The starting design is an antibody Fv directed at a bacterial arsenate reductase. Its heavy chain lays a cluster of aspartates against a largely basic patch of the enzyme, while its light chain rests on the neighboring helices.

Target sequence: MTDLTLYHNPRCSKSRGALELLEARGLTPTVVRYLETPPDAAQLERLLGKLGITARQLLRTGEDEYTSLNLADESLSQAQLIAAIAAHPKLMERPILETADKAVIGRPPEKILEILP

Starting design: VH: DVQLQESGPSLVKPSQTLSLTCSVTGDSITDDDWSWIRKFPGNRLEYMGYVDYDGNTGYNPSLKSRISITRDTSKNQYYLDLNSVTTEDTATYYCANSNLNYWGQGTLVTVSA VL: DIVLTQSPATLSVTPGNSVSLSCRASQSIGLYFHWYQQKSHESPRLLIKAADLRQSGIPSRFSGSGSGTDFTLSINSVETEDFGMYFCQQDYNDPYTFGGGTKLEIK

Here is the predicted structure of the unmutated complex.
Amino acid sequence: MTDLTLYHNPRCSKSRGALELLEARGLTPTVVRYLETPPDAAQLERLLGKLGITARQLLRTGEDEYTSLNLADESLSQAQLIAAIAAHPKLMERPILETADKAVIGRPPEKILEILP
Amino acid sequence: DVQLQESGPSLVKPSQTLSLTCSVTGDSITDDDWSWIRKFPGNRLEYMGYVDYDGNTGYNPSLKSRISITRDTSKNQYYLDLNSVTTEDTATYYCANSNLNYWGQGTLVTVSA
Amino acid sequence: DIVLTQSPATLSVTPGNSVSLSCRASQSIGLYFHWYQQKSHESPRLLIKAADLRQSGIPSRFSGSGSGTDFTLSINSVETEDFGMYFCQQDYNDPYTFGGGTKLEIK
Repeated sequence: MTDLTLYHNPRCSKSRGALELLEARGLTPTVVRYLETPPDAAQLERLLGKLGITARQLLRTGEDEYTSLNLADESLSQAQLIAAIAAHPKLMERPILETADKAVIGRPPEKILEILP
Repeated sequence: DVQLQESGPSLVKPSQTLSLTCSVTGDSITDDDWSWIRKFPGNRLEYMGYVDYDGNTGYNPSLKSRISITRDTSKNQYYLDLNSVTTEDTATYYCANSNLNYWGQGTLVTVSA
Repeated sequence: DIVLTQSPATLSVTPGNSVSLSCRASQSIGLYFHWYQQKSHESPRLLIKAADLRQSGIPSRFSGSGSGTDFTLSINSVETEDFGMYFCQQDYNDPYTFGGGTKLEIK
């Protein structure tokens, strides 16, 4: 079985739902509690590449840091947004399932099933 | 465990606004997305809309601009307002999380003169 | 909107017999498909998530199958507690939609 990584927030119902779906299929992902062990900028760049989205599309716009750091400013570069997410991991959308070559945001949670072998 | 409870009037007159509250316990409403669903006489279910963890909303087009879903994170509550009701809005109203695995018990709202 | 068509509308069964309930989507929805049970005077209860994943606390006599457009809920050896309404639901596209329901009743 290919290594699976789940970027997880146990307080988030969709993140718990994604984990439950994997477990129901007999899969045991590496669980990264990204609020405790945040991905650095290099990890985020790789993850965004697998997701096929921009850093702006990964942002949770309802967080206080989105407003206080003025992240709505469209002149901010991809690198600046990645740095913001690395420094403030609450800004990162969750859950995310990552495989060796793919990733997906599990909203709804069953979306993670699309990238399983 | 997460529990949801609907509250509000059981009788609303036509043309008025139907206003309901969902009280959530066992979880913070900032940790999920929250929905309203209704069941008409004759057992037809309709997904009405949601408010997400960012406070953004999405509404069923069938309700057009009549619907508003809001929340108060300090009270751990979210709300339904349905404007300009008619007798066709008579239904049992449920609150639920967006995964639809936690539901309130439902509250019957009758729209009648 | 994605239309879910449930059949039959009513299914009469003697307890101990097995039944299958059908739901067909108006377009392919992959595994974005769920089954609910609603007994009289109760709220809906999630039975099966993602077409075939039976939820915790749901008896093993319930099973789901299908993907894409055609989905089936099977109940082996129906028990008296199983009578009520069954709804399918999709969360592939907004707005989420439900099927019209199948009433499972005693024969």

Numbering is sequential along each chain. Heavy-chain D31, D32 and D33 face the target's R11, S13, K14 and R107, and light-chain Y32, H34 and D91 gather around its P108 and E110. All structures and changes in binding described here are computed, and none has been checked by experiment. Each round is compared with the working design, the best so far.

Round 1 combines light-chain A50L and D91K. A50 grazes the target's L21, E110 and L113, while D91 lies against P108, near the like charge of E110. Predicted affinity falls sharply, and no reliable binding pose emerges. Either larger side chain could crowd the interface, but their effects cannot be separated here.

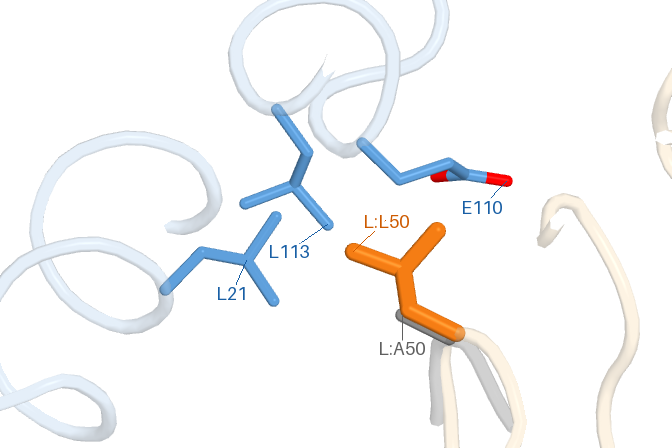
Light-chain A50L overlaid on the earlier pose near target L21, E110 and L113, with the old side chain gray, the new one orange and target residues blue. Only one of the repeated predictions is pictured each time, with dashes for its possible hydrogen bonds; the text goes by what most predictions agree on, which may be fewer bonds.

Round 2 tests heavy-chain D54Q in CDR-H2. The aspartate fits against the target's R60–G62 loop, hydrogen-bonding to T61 and to the backbone of T61 and G62. The variant is predicted to bind more weakly. Glutamine only brushes R60, suggesting that a longer, neutral side chain cannot keep those bonds.

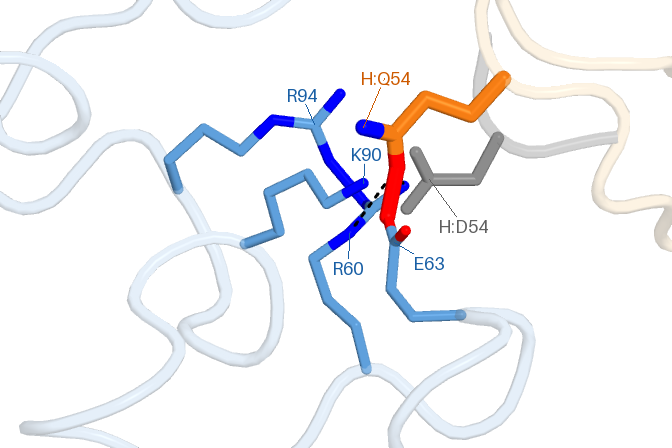
Heavy-chain D54Q near target R60, E63 and R94, with the old binder overlaid on the new pose.

In round 3, heavy-chain D54L replaces the same loop-binding aspartate, and heavy-chain N99G removes a hydrogen-bond partner of the target's K14. Predicted binding is reduced. Leucine retains contact only with T61, and glycine has no lasting partner. Contacts with the target's R11 and R107 also loosen, although light-chain L31 reaches L113. Lost hydrogen bonds at either site may be responsible.

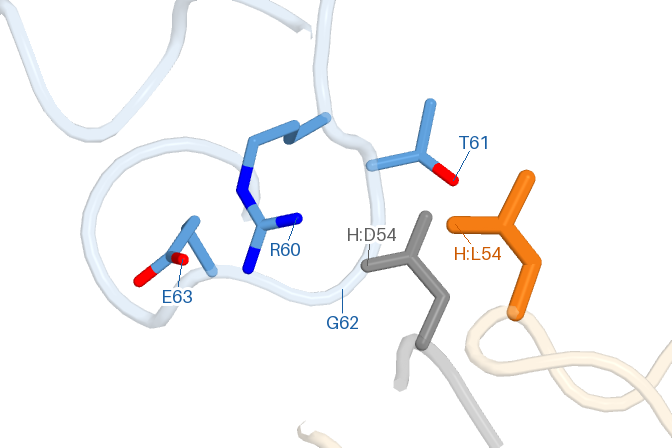
Heavy-chain D54L beside target R60, T61, G62 and E63.

Round 4 pairs heavy-chain N99T, at the residue bonded to the target's K14, with light-chain A50G, at the alanine skimming L21, E110 and L113. Predicted affinity falls steeply. Neither replacement holds a steady contact, so the design probably loses support on both chains, in unknown proportions.

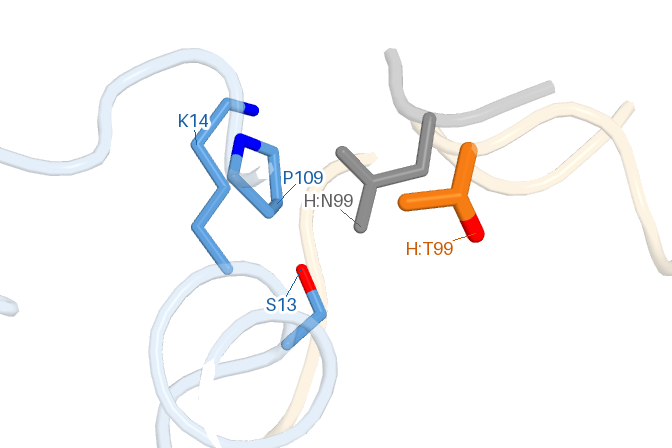
Heavy-chain N99T near target S13, K14 and P109.

Heavy-chain D54W, in round 5, puts a large aromatic group where aspartate bonds to the target's T61 and G62. Predicted affinity falls. Tryptophan still covers R60, T61 and G62, and heavy-chain Y53 gains a hydrogen bond to R60, but the aspartate's bonds are gone. Surface coverage appears a poor substitute for them.

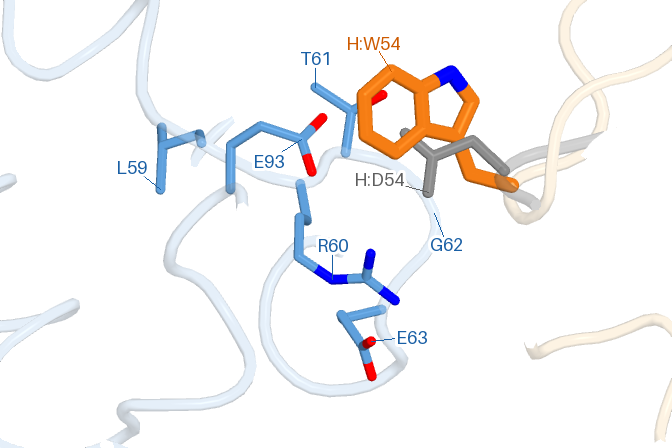
Heavy-chain D54W against target R60, T61 and G62.

Round 6 makes heavy-chain D33S in CDR-H1, where aspartate forms salt bridges with the target's K14 and R107. The design is predicted to bind far more weakly and has no dependable pose. Serine lacks both charge and reach, which suggests that these bridges anchor the complex.

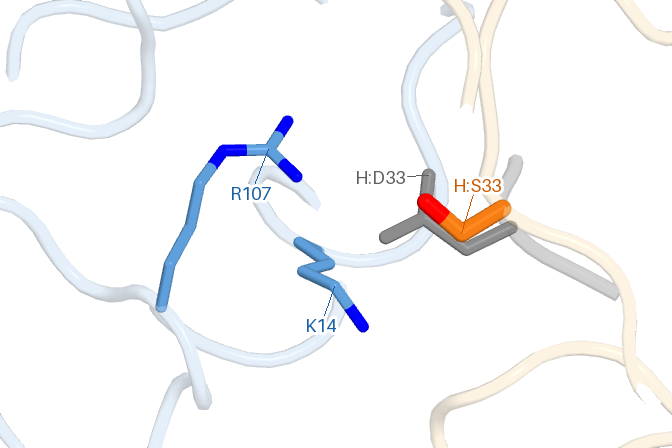
Heavy-chain D33S with target K14 and R107.

Round 7 joins heavy-chain Y53Q to light-chain D91V. The tyrosine lies against the target's R60, E93 and R107 and hydrogen-bonds to E93, and the aspartate sits by P108 and E110. Predicted binding is reduced. Glutamine bonds to E93 and R94 but loses the ring's packing, valine only skims P108 and E110, and heavy-chain D31 loses its salt bridge to R11. Thinner packing may explain the result, though neither mutation is isolated.

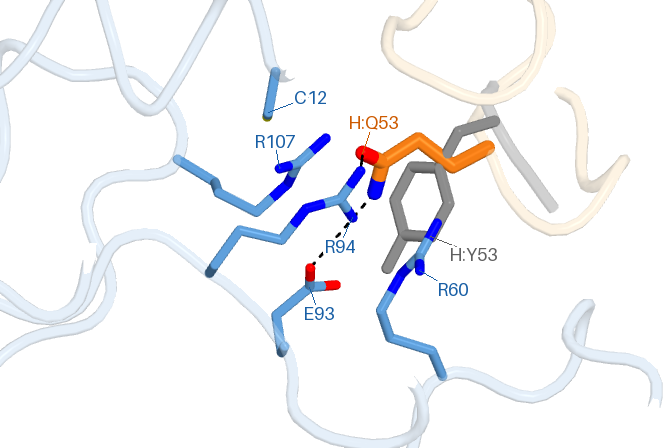
Heavy-chain Y53Q among target R60, E93, R94 and R107.

Round 8 turns to heavy-chain D32S. The aspartate touches the target's S13 and hydrogen-bonds to it. Predicted affinity falls a long way, leaving no trustworthy pose. That modest contact hardly explains so large an effect; D32 may also help shape its loop or attract the basic patch.

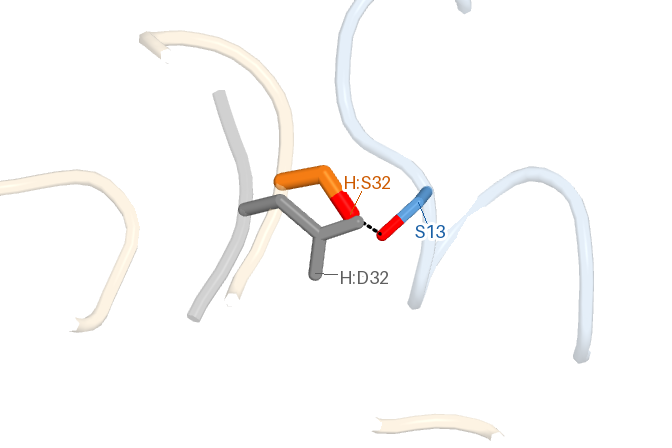
Heavy-chain D32S beside target S13.

Light-chain Y32K, in round 9, replaces a CDR-L1 ring that spreads over the target's P108, E110, K111 and E114 and hydrogen-bonds to E114. Predicted binding is greatly reduced, and the model finds no convincing pose. Despite the nearby glutamates, a flexible cation apparently cannot stand in for a broad, flat ring.

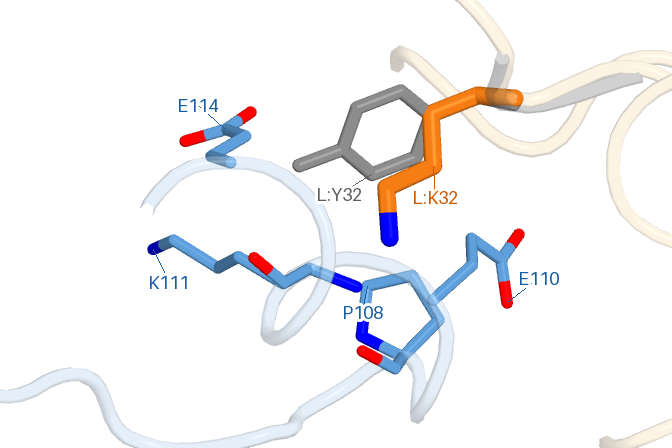
Light-chain Y32K overlaid on the earlier pose near target P108, E110, K111 and E114.

Round 10 tries light-chain L53S in CDR-L2, where leucine rests on the target's L21 and A24. Predicted binding is essentially unchanged, and the starting design remains the working design. Serine makes only glancing contact with L21, A24 and R25, so the leucine's packing seems to contribute little.

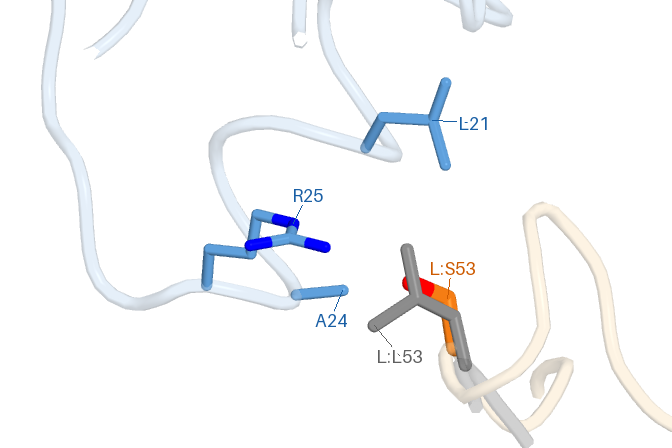
Light-chain L53S near target L21, A24 and R25.

Round 11 introduces heavy-chain N99M in CDR-H3, replacing the asparagine that hydrogen-bonds to the target's K14. Predicted affinity rises, and the mutation enters the working design. Methionine settles against S13, K14 and P109. Its long nonpolar side chain probably fills space that asparagine, glycine and threonine leave open, outweighing the lost bond.

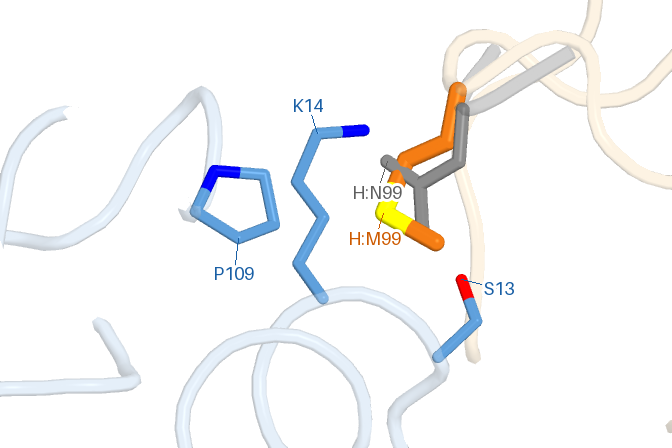
Heavy-chain N99M with target S13, K14 and P109.

In round 12, light-chain D91N changes the CDR-L3 aspartate lying on the target's P108, close to E110. The variant is predicted to bind more tightly and becomes the working design. Asparagine hydrogen-bonds to E110, while light-chain H34 trades its own bond to E110 for packing. An amide of nearly the same shape likely turns repulsion into attraction, supplying a donor that valine lacks.

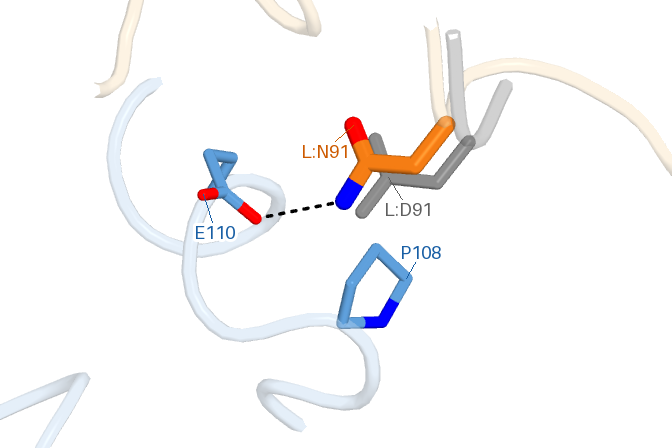
Light-chain D91N beside target P108 and E110.

Round 13 combines heavy-chain Y53R and S98D. The tyrosine contacts the target's R60, E93 and R107, and the serine hydrogen-bonds to K14. Predicted binding is improved, and both mutations are carried forward. Arginine forms a salt bridge with E93 and lies along R60 and R107, while the new aspartate forms a salt bridge with K14. These pairings plausibly outweigh the repulsion between arginine and the target's R60, R94 and R107, but the credit cannot be divided.

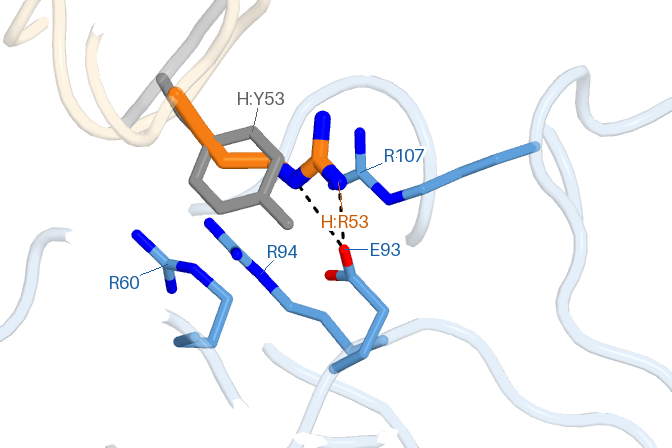
Heavy-chain Y53R among target R60, E93, R94 and R107.

Round 14 tests light-chain A50L alone, again replacing the alanine that lightly touches the target's L21, E110 and L113. Predicted affinity falls sharply, with no credible pose. The space seems too tight for leucine, which could account for round 1 without any contribution from light-chain D91K.

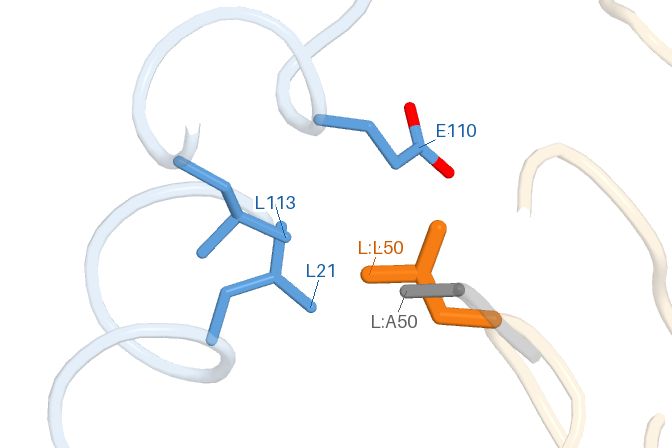
Light-chain A50L near target L21, E110 and L113.

Round 15 makes heavy-chain D98G, removing the carboxylate paired with the target's K14. The design is predicted to bind much more weakly. Glycine scarcely reaches the lysine. It offers neither aspartate's charge nor serine's hydroxyl, and it may also make the loop more flexible.

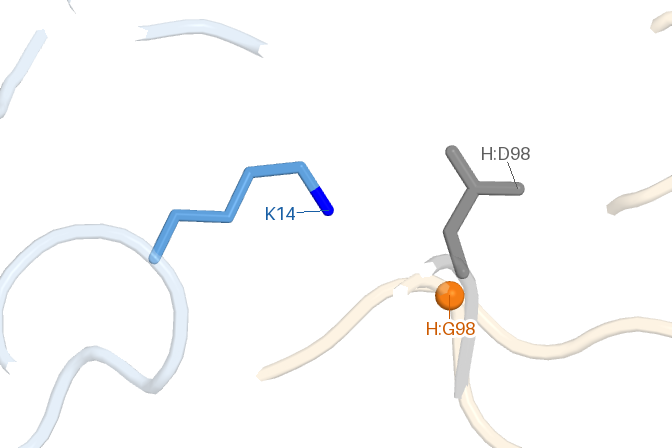
Heavy-chain D98G with target K14.

Round 16 examines heavy-chain D31N. In the working design, D31 leans on the target's R11 and shares a backbone hydrogen bond with S13. Predicted affinity holds about level, and the mutation is not kept. Asparagine preserves both interactions and adds backbone bonding to S13, so the charge here appears dispensable.

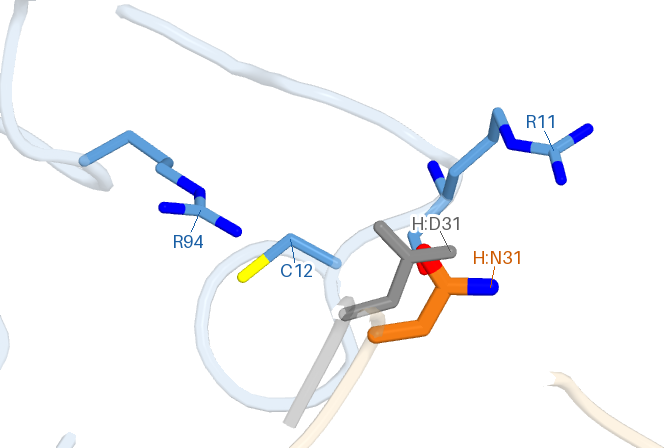
Heavy-chain D31N near target R11, C12 and R94.

Light-chain L53F, in round 17, enlarges a leucine that now touches only the target's A24. Predicted binding is much the same, and leucine stays. Phenylalanine reaches E20 as well as A24, but as with serine, the altered contact seems to matter little.

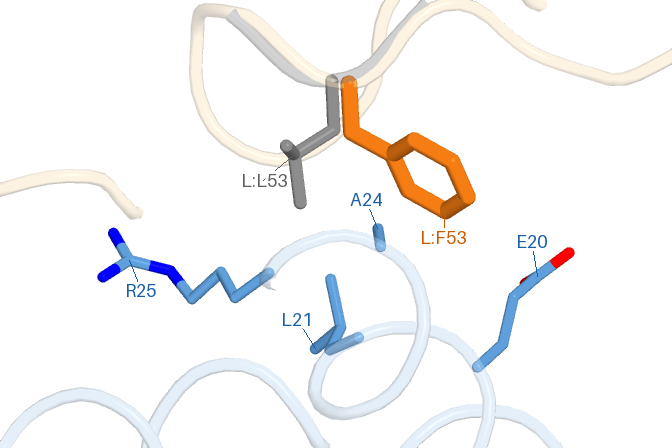
Light-chain L53F beside target E20, L21, A24 and R25.

Round 18 pairs heavy-chain D31S, at the residue touching the target's R11 and S13, with heavy-chain R53Y, at the arginine bridged to E93. Predicted affinity falls, and neither mutation is retained. Serine keeps the backbone bond to S13 but leaves R11. Tyrosine contacts R60, R94 and R107 and offers E93 only a hydrogen bond. Losing the R11 contact or the E93 bridge could explain the drop, which a new salt bridge from heavy-chain D27 to the target's R16 does not offset.

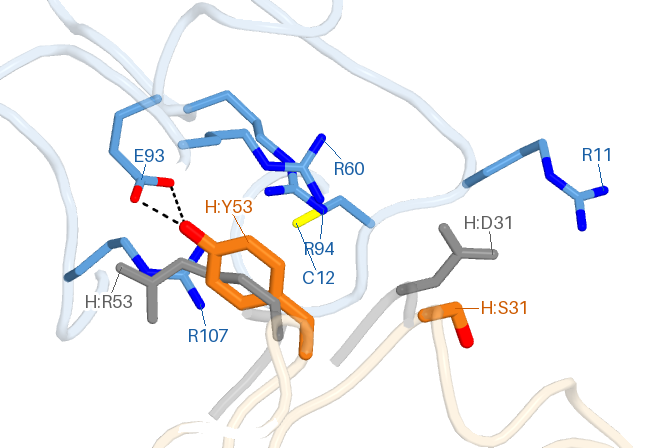
Heavy-chain R53Y and D31S near target R11, R60, E93, R94 and R107.

The best design overall is that of round 13, carrying heavy-chain Y53R, S98D and N99M and light-chain D91N. It is predicted to bind far more tightly than the starting design, and its interface is modelled with confidence.

Final design: VH: DVQLQESGPSLVKPSQTLSLTCSVTGDSITDDDWSWIRKFPGNRLEYMGYVDRDGNTGYNPSLKSRISITRDTSKNQYYLDLNSVTTEDTATYYCANDMLNYWGQGTLVTVSA VL: DIVLTQSPATLSVTPGNSVSLSCRASQSIGLYFHWYQQKSHESPRLLIKAADLRQSGIPSRFSGSGSGTDFTLSINSVETEDFGMYFCQQNYNDPYTFGGGTKLEIK

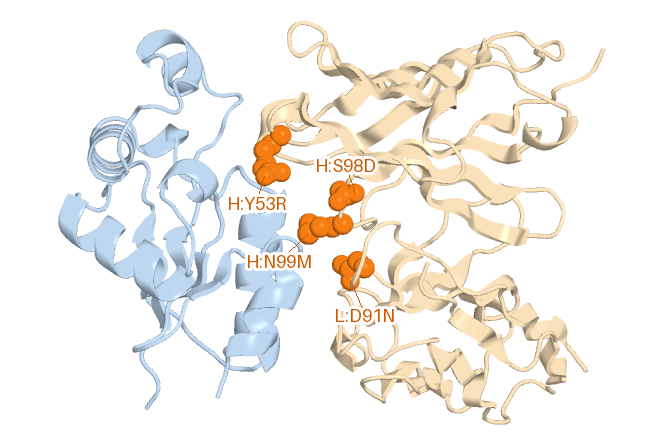
The whole final complex, with the target pale blue, the binder pale orange and side chains that differ from the start as orange spheres.

Against this target, the predictions favor acidic partners for K14 and R107, supplied by heavy-chain D33 and, for K14, D98. They also favor aspartate at heavy-chain 32 beside the target's S13, and at heavy-chain 54, where it bonds to the T61–G62 backbone. A long nonpolar side chain at heavy-chain 99 suits the surface by the target's P109. Arginine at heavy-chain 53 complements the target's E93, although its benefit is never tested alone.

On the other side of the interface, the predictions favor light-chain Y32 across the target's P108, E110, K111 and E114, a neutral hydrogen-bond donor at light-chain 91 for E110, and a small alanine at light-chain 50. Light-chain 53 tolerates varied side chains, and heavy-chain 31 accepts asparagine. The changes to avoid are stripping the anchoring carboxylates, exchanging light-chain Y32 for lysine, adding bulk at light-chain 50, and placing a negative charge beside the target's E110.